# A nanobody against an Amycolatopsis DUF4440 protein

The starting design is a 117-residue nanobody (VHH) that sits on a mostly helical face of its target, a DUF4440 domain-containing protein from Amycolatopsis. All structures and binding changes here come from computation, and none has been observed in an experiment.

Target sequence: MTTTESGTSSREADIEAIKQVIADFQYAHANQLVDEYMSLFKKDAIATMAGGKVLLGHDELIGHVRTAYARKSEGVSTYELVHLQFIRPDVAAVKLHQVHTSDTDDDLRNEGTPLWILTREEDGRWWLAATQNTPVLKD

Starting nanobody sequence: QVQLQESGGGLVQPGGSLRLSCAASGSVSSINPMGWYRQAPGKQRELVAAILSFGRTAYADSVKGRFTISRDNAKNTVYLQMNSLKPEDTAVYYCTAFTGETSRMYWGQGTQVTVSS

Structure prediction before any mutation:
């Protein structure tokens, strides 16, 4: 019986870990937990928001998140996994369907189709390296 | 589906301690993240503590240093150790969870904690 190299993980374990990042993201977002949201992103992560705003690295991202969460916006955002693809054993692309709804204002409903890139790092965790959201336009 | 069952609530004097437990069950590979909310009479529910899937914890400012959240992954059970309890901690405490399988937060039925002389 041969032992595996340190740091080797199974495809099943990687899929589960990525799903847990999505769940952690939703929990942090739903509860407006700035530090916990940021803890999912690599220090040099890049993001483009649905409106086209570009955020490069933790300093820009945390500034945006603090401002967004301070507004106490109405509604709930959900992020449903549509597709997961391994580009490399330690690099994954994730397509999501984002829906925002409000029980009190139907006009606040919106949708997006985010793309996330995640990497598994030496700590064994999967981290958000890049995110981009594309809004679904209303007719 | 996920079911959450809280236990460990009760009546305690100020300065006392309680430990809440929440056992999670369901047809899922794992139940993470998990956390605790509370609701006092006439107030909105508020987050008390949370534990993310990789072990990071978060606490409400009002409970930092007094409460500790922990998780036993083998049992899908989260605990809230509550020390130095104050009358303002009196509330119904609700266990919450997300999973990687769904896009919704699950809630337990709640357990009453009463801190009174």
């Amino acid at each position: 019986m041969t032992t595996t190299e340190s740091g080797t993980s199974s495809r099943e374990a990687d899929i589960e870990a990525i799903k847990q990042v999505i769940a952690d993201f939703q929990y942090a977002h739903a509860n407006q937990l700035v530090d916990e949201y940021m803890s999912l992103f690599k220090k040099d992560a890049i993001a483009t928001m649905a409106g086209g705003k570009v955020l490069l690295g933790h300093d820009e991202l945390i500034g945006h998140v603090r401002t967004a969460y301070a507004r106490k916006s109405e509604g709930v955002s959900t992020y449903e996994l549509v597709h997961l693809q391994f580009i490399r054993p330690d690099v994954a692309a994730v397509k999501l369907h984002q829906v925002h709804t409000s029980d009190t204002d139907d006009d606040l409903r919106n949708e997006g189709t985010p793309l996330w890139i995640l990497t598994r790092e030496e700590d064994g965790r999967w981290w958000l390296a890049a995110t981009q959201n594309t809004p679904v336009l209303k007719d | 589906q996920v079911q959450l069952q809280e236990s460990g609530g009760g009546l305690v004097q100020p300065g006392g301690s309680l430990r809440l437990s929440c056992a999670a069950s369901g047809s899922v590979s794992s139940i993470n993240p998990m956390g605790w909310y509370r609701q006092a009479p006439g107030k909105q529910r508020e987050l008390v503590a949370a534990i993310l899937s990789f072990g990071r914890t978060a606490y409400a400012d009002s409970v930092k240093g007094r409460f500790t959240i922990s998780r036993d992954n083998a049992k899908n059970t989260v605990y809230l150790q509550m020390n130095s309890l104050k009358p303002e901690d009196t509330a119904v405490y609700y266990c919450t969870a997300f999973t990687g399988e769904t896009s919704r937060m699950y809630w337990g039925q709640g357990t009453q904690v009463t801190v009174s002389s």

Residues are numbered sequentially along each chain, without an antibody numbering scheme. The binder's CDR1 lies along target residues Glu16, Gln20, Ala23, Asp24 and Tyr27. CDR2 extends from Gln20 and Asp24 to Asp35, Glu36, Ser39, Leu40 and Arg125, while CDR3 reaches Lys19, Gln26 and a strand at Thr78 and Tyr79. All three loops touch the target's Tyr27, and framework residues Tyr37 and Leu47 meet its Asn31. Every edit below is in the binder.

Candidate 1. The edit p.Thr102Ser removes a methyl group from a CDR3 residue that only grazes the target's Gln26. Predicted binding goes up, and the edit is carried forward. Ser102 is just as marginal a neighbour of Gln26, so the contacts do not explain the gain.

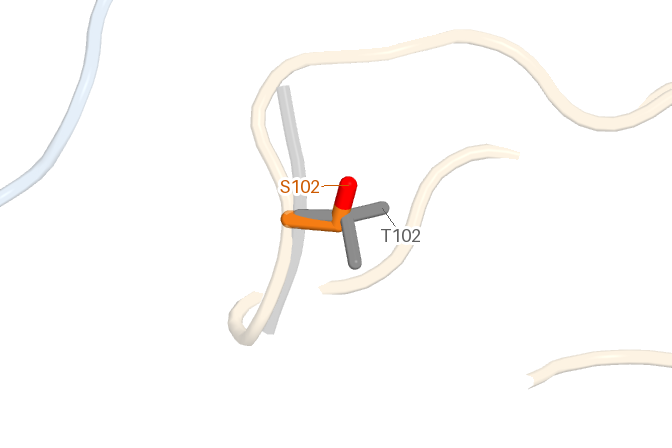
Close-up of p.Thr102Ser, with the old side chain gray and the new one orange; target residues are blue in these views, but none is near enough to appear here. Here and below, any dashes link polar atoms that lie close in one sampled model; the text follows the consensus of the predictions, so the two can differ.

Candidate 2. In CDR3, p.Thr96His replaces a threonine that hydrogen-bonds to the target's Tyr27. Introduced into this binder, the edit is a predicted setback and is dropped. His96 keeps a hydrogen bond and also rests against Tyr27, while binder Ala58 picks up the target's Leu33. Despite the added contact, an imidazole may be an awkward fit beside a tyrosine that is already closely surrounded.

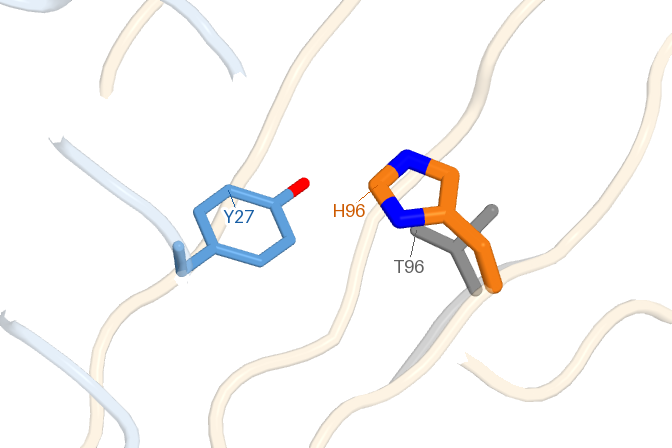
Close-up of p.Thr96His with target Tyr27.

Candidate 3. The edit p.Ala50Asn puts an amide in CDR2 where a methyl group lies against the target's Tyr27. Carrying it, the binder forms a far weaker modelled interaction than the best design so far, and it is discarded. The variant cannot be placed reliably on the target. Plausibly, this nonpolar contact offers a polar amide neither room nor hydrogen-bond partners.

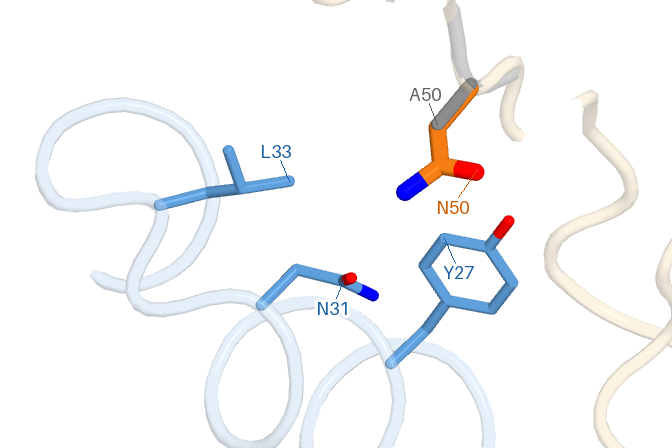
Close-up of p.Ala50Asn, overlaid on the earlier design's pose, with target Tyr27, Asn31 and Leu33.

Candidate 4. In CDR3, p.Phe98Met swaps out an aromatic ring that leans on the target's Gln26 and Tyr27. Per the model, binding moves upward, and this candidate becomes the best design so far. Met98 holds both contacts, and binder Ser103 gains backbone and side-chain hydrogen bonds to the target's Glu80. A flexible hydrophobic chain may fit the helix surface better than a rigid ring, letting the loop settle against the strand.

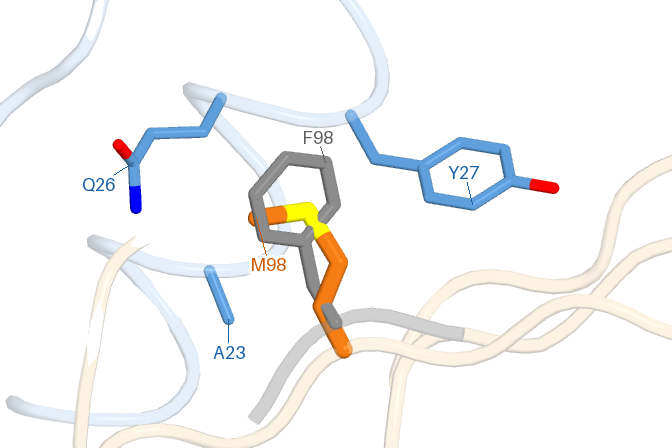
Close-up of p.Phe98Met with target Ala23, Gln26 and Tyr27.

Candidate 5. The edit p.Pro33Ala changes a CDR1 proline nestled against the target's Ala23, Asp24 and Tyr27. The variant is expected to bind much less tightly than the best design so far and is not kept. No dependable complex emerges. Proline likely supplies both a matching shape and a constrained backbone, and alanine gives up both.

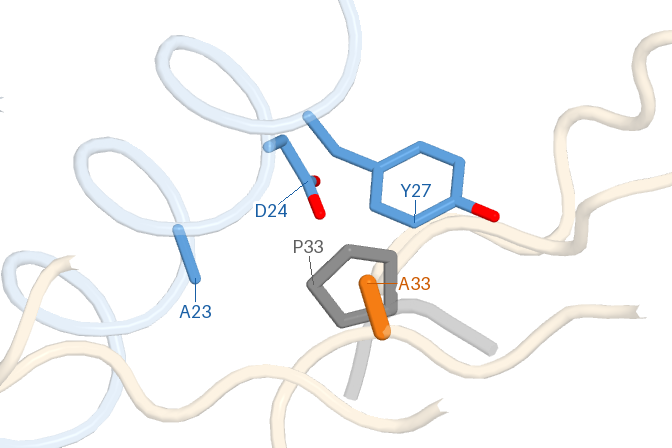
Close-up of p.Pro33Ala with target Ala23, Asp24 and Tyr27.

Candidate 6. In CDR2, p.Ser53Val replaces a serine that touches the target's Gln20 and hydrogen-bonds to its Asp24 through both backbone and side chain. Predicted binding falls sharply, so serine stays. Val53 touches both residues and retains the backbone bond, but has no hydroxyl for Asp24. Binder Phe54 also leaves the target's Leu40, while Ala58 gains its Leu33. Covering a carboxylate with a nonpolar group while removing its partner probably accounts for much of the cost.

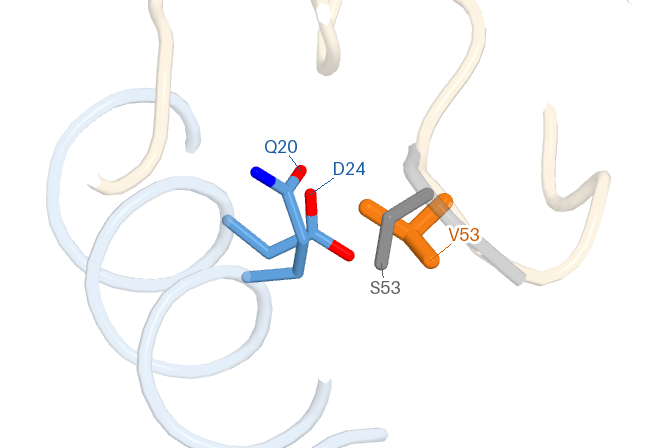
Close-up of p.Ser53Val with target Gln20 and Asp24.

Candidate 7. The edit p.Ser29Asn enlarges a CDR1 residue that hydrogen-bonds to the target's Glu16. In this binder it is computed to be a neutral change, and it is not adopted. Asn29 keeps the bond and adds some contact with Glu16. Either small polar donor seems adequate at this end of the interface.

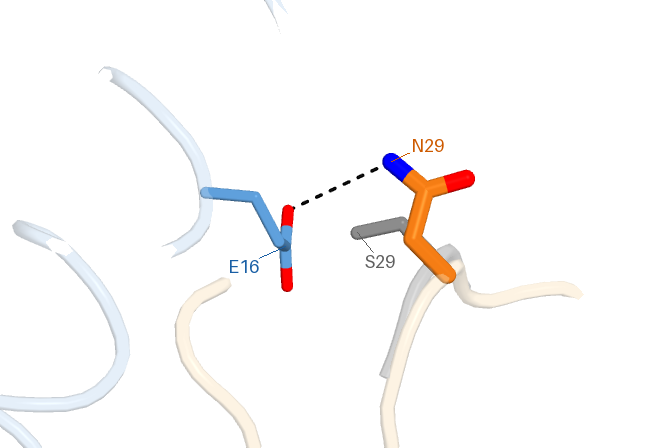
Close-up of p.Ser29Asn with target Glu16.

Candidate 8. In CDR2, p.Phe54Glu puts an acid in place of a ring that lies against the target's Leu40 and Arg125. The predicted interaction is weaker than that of the best design so far, and the edit is dropped. Glu54 touches Arg125 without forming a salt bridge and loses Leu40. Binder Arg56 loses its contact with the target's Asp35 and its salt bridge to Glu36. New contacts, from binder Ser53 to Gln20 and Ala58 to Leu33, do not compensate. The likely trouble is trading hydrophobic cover for negative charge near an already acidic surface.

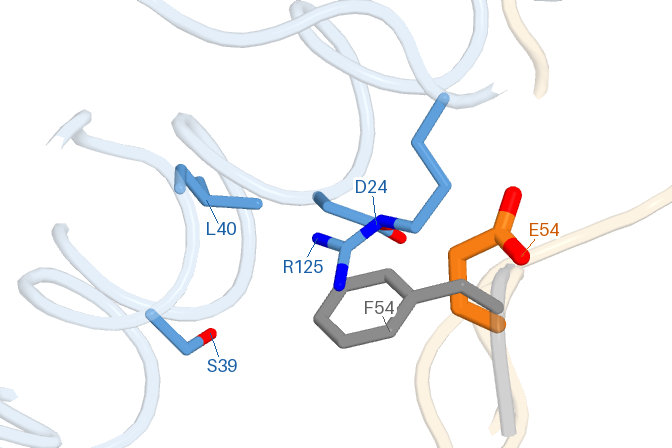
Close-up of p.Phe54Glu with target Asp24, Ser39, Leu40 and Arg125.

Candidate 9. The edit p.Arg56Tyr replaces a CDR2 arginine that runs along the target's Asp35, Glu36 and Ser39 and forms a salt bridge with Glu36. Modelled binding moves downward, so arginine is retained. Tyr56 still touches Glu36 and Ser39, but the salt bridge and the Asp35 contact disappear. Binder Phe54 slips off Leu40, Ser53 trades its packing against Gln20 for a hydrogen bond, and Ala58 reaches Leu33. This acidic patch appears to prefer a positive partner.

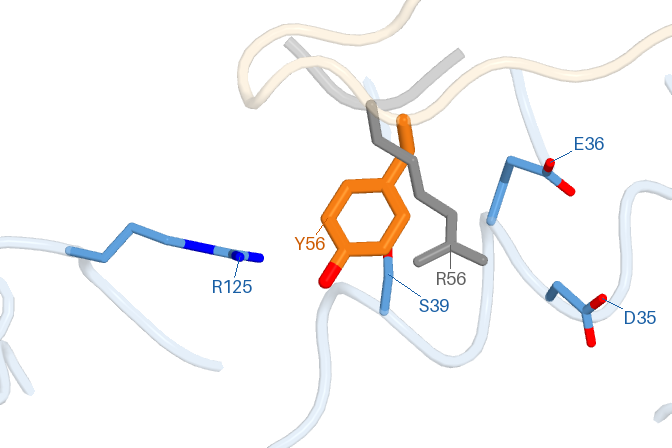
Close-up of p.Arg56Tyr with target Asp35, Glu36, Ser39 and Arg125.

Candidate 10. In CDR3, p.Ser103Thr adds a methyl group to a serine that touches the target's Thr78 and Glu80 and hydrogen-bonds to the latter. The variant is predicted to bind about as well as the best design so far, which stays in place. Thr103 touches both residues but loses the hydrogen bonds. Those bonds may therefore be worth little, which makes them a doubtful explanation for the gain in candidate 4.

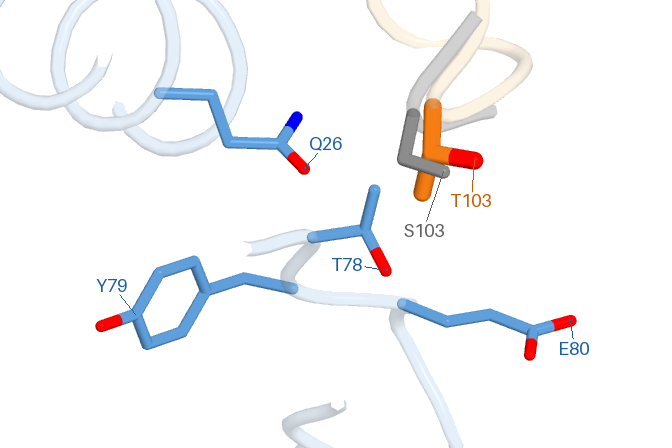
Close-up of p.Ser103Thr with target Gln26, Thr78, Tyr79 and Glu80.

Candidate 11. The edit p.Pro33Leu puts a larger hydrophobic side chain at the CDR1 position that meets the target's Ala23, Asp24 and Tyr27. Predicted binding drops steeply, and the edit is rejected. As with alanine, the model finds no trustworthy arrangement of the two proteins. The loss with both a smaller and a larger residue suggests that proline's particular shape or backbone restraint is what matters.

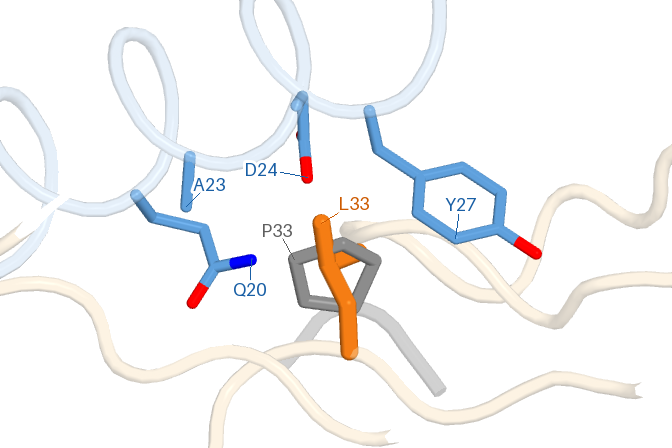
Close-up of p.Pro33Leu with target Gln20, Ala23, Asp24 and Tyr27.

Candidate 12. In CDR3, p.Glu101Asp shortens an acid that forms a salt bridge with the target's Lys19 and sits near the like-charged Glu16. The edit is neutral for predicted binding and is not carried forward. Asp101 keeps the bridge and is no longer close to Glu16. Binder Ser30 gains backbone hydrogen bonds to Glu16 and Gln20, while Ser29 loses its bond to Glu16 and Ser103 its backbone bond to Glu80. These shifts may cancel, or each may count for little.

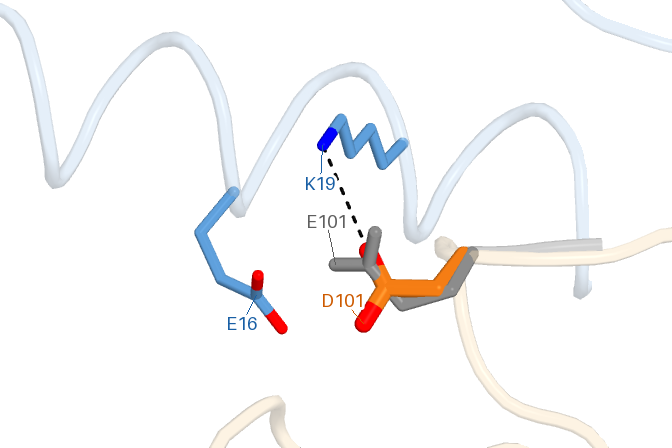
Close-up of p.Glu101Asp with target Glu16 and Lys19.

Candidate 13. The edit p.Gly35Leu adds a side chain at the end of CDR1, where glycine just brushes the target's Tyr27. The computed interaction is far weaker than that of the best design so far, so glycine stays. The variant's position on the target is too uncertain to read contacts from. Leucine probably intrudes on the space that Tyr27 occupies, though it could also disturb the nanobody itself.

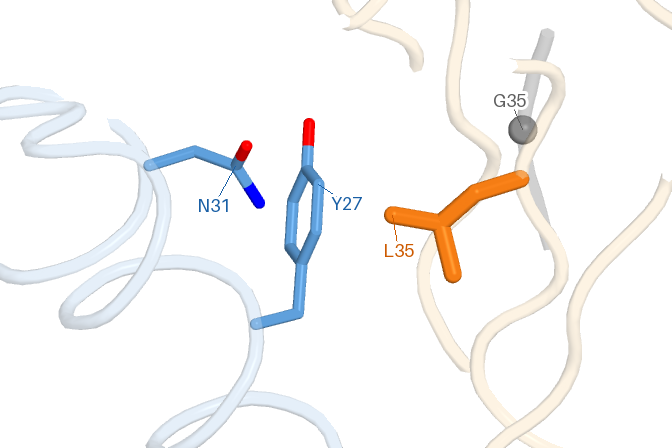
Close-up of p.Gly35Leu with target Tyr27 and Asn31.

Candidate 14. In CDR3, p.Glu101Trp substitutes a large aromatic group for the acid that pairs with the target's Lys19 near Glu16. Per the model, binding moves neither up nor down, and the edit is set aside. Trp101 only skims those two residues, and binder Ser103 loses its backbone bond to Glu80. Since both aspartate and tryptophan are tolerated, the salt bridge appears dispensable, perhaps because it is exposed to solvent.

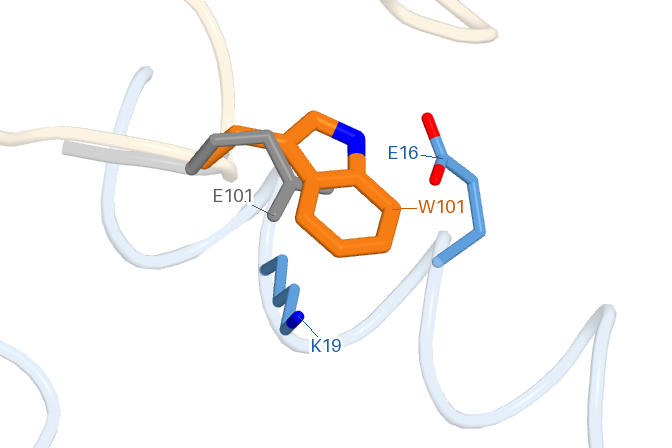
Close-up of p.Glu101Trp with target Glu16 and Lys19.

Candidate 15. The edit p.Ala50Pro changes the CDR2 alanine that rests on the target's Tyr27. The variant is expected to bind about as well as the best design so far and does not replace it. Pro50 preserves the Tyr27 contact. Set beside asparagine, this suggests the site accepts a little extra volume if it is compact and nonpolar.

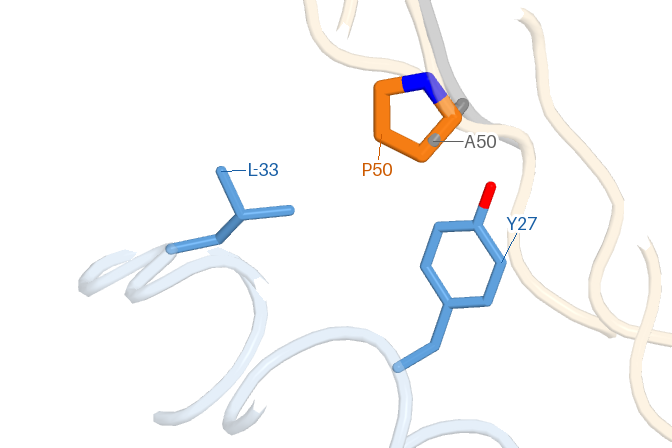
Close-up of p.Ala50Pro with target Tyr27 and Leu33.

The best design overall is candidate 4, which carries p.Thr102Ser and p.Phe98Met. Its predicted binding is far better than that of the starting design, and its interface is modelled with confidence.

Final nanobody sequence: QVQLQESGGGLVQPGGSLRLSCAASGSVSSINPMGWYRQAPGKQRELVAAILSFGRTAYADSVKGRFTISRDNAKNTVYLQMNSLKPEDTAVYYCTAMTGESSRMYWGQGTQVTVSS

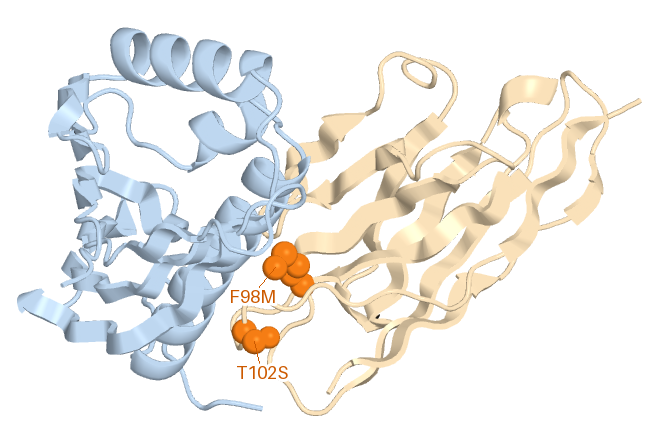
The whole final complex, with the target pale blue, the binder pale orange and the side chains that differ from the start shown as orange spheres.

The predictions favor a binder that fits closely around the target's Tyr27. On the binder, that means proline at 33, glycine at 35, a compact nonpolar residue at 50, threonine over histidine at 96 and methionine over phenylalanine at 98. In CDR2, they favor a hydroxyl at 53 for the target's Asp24, a hydrophobic ring at 54 for Leu40 and Arg125, and a positive charge at 56 for Glu36. Serine is preferred to threonine at 102 for unclear reasons, while positions 29, 101 and 103 tolerate the alternatives tried. The changes to avoid are replacing the binder's Pro33, crowding the target's Tyr27 with bulky or polar groups, stripping Asp24 or Glu36 of a partner, and putting an acid beside Leu40.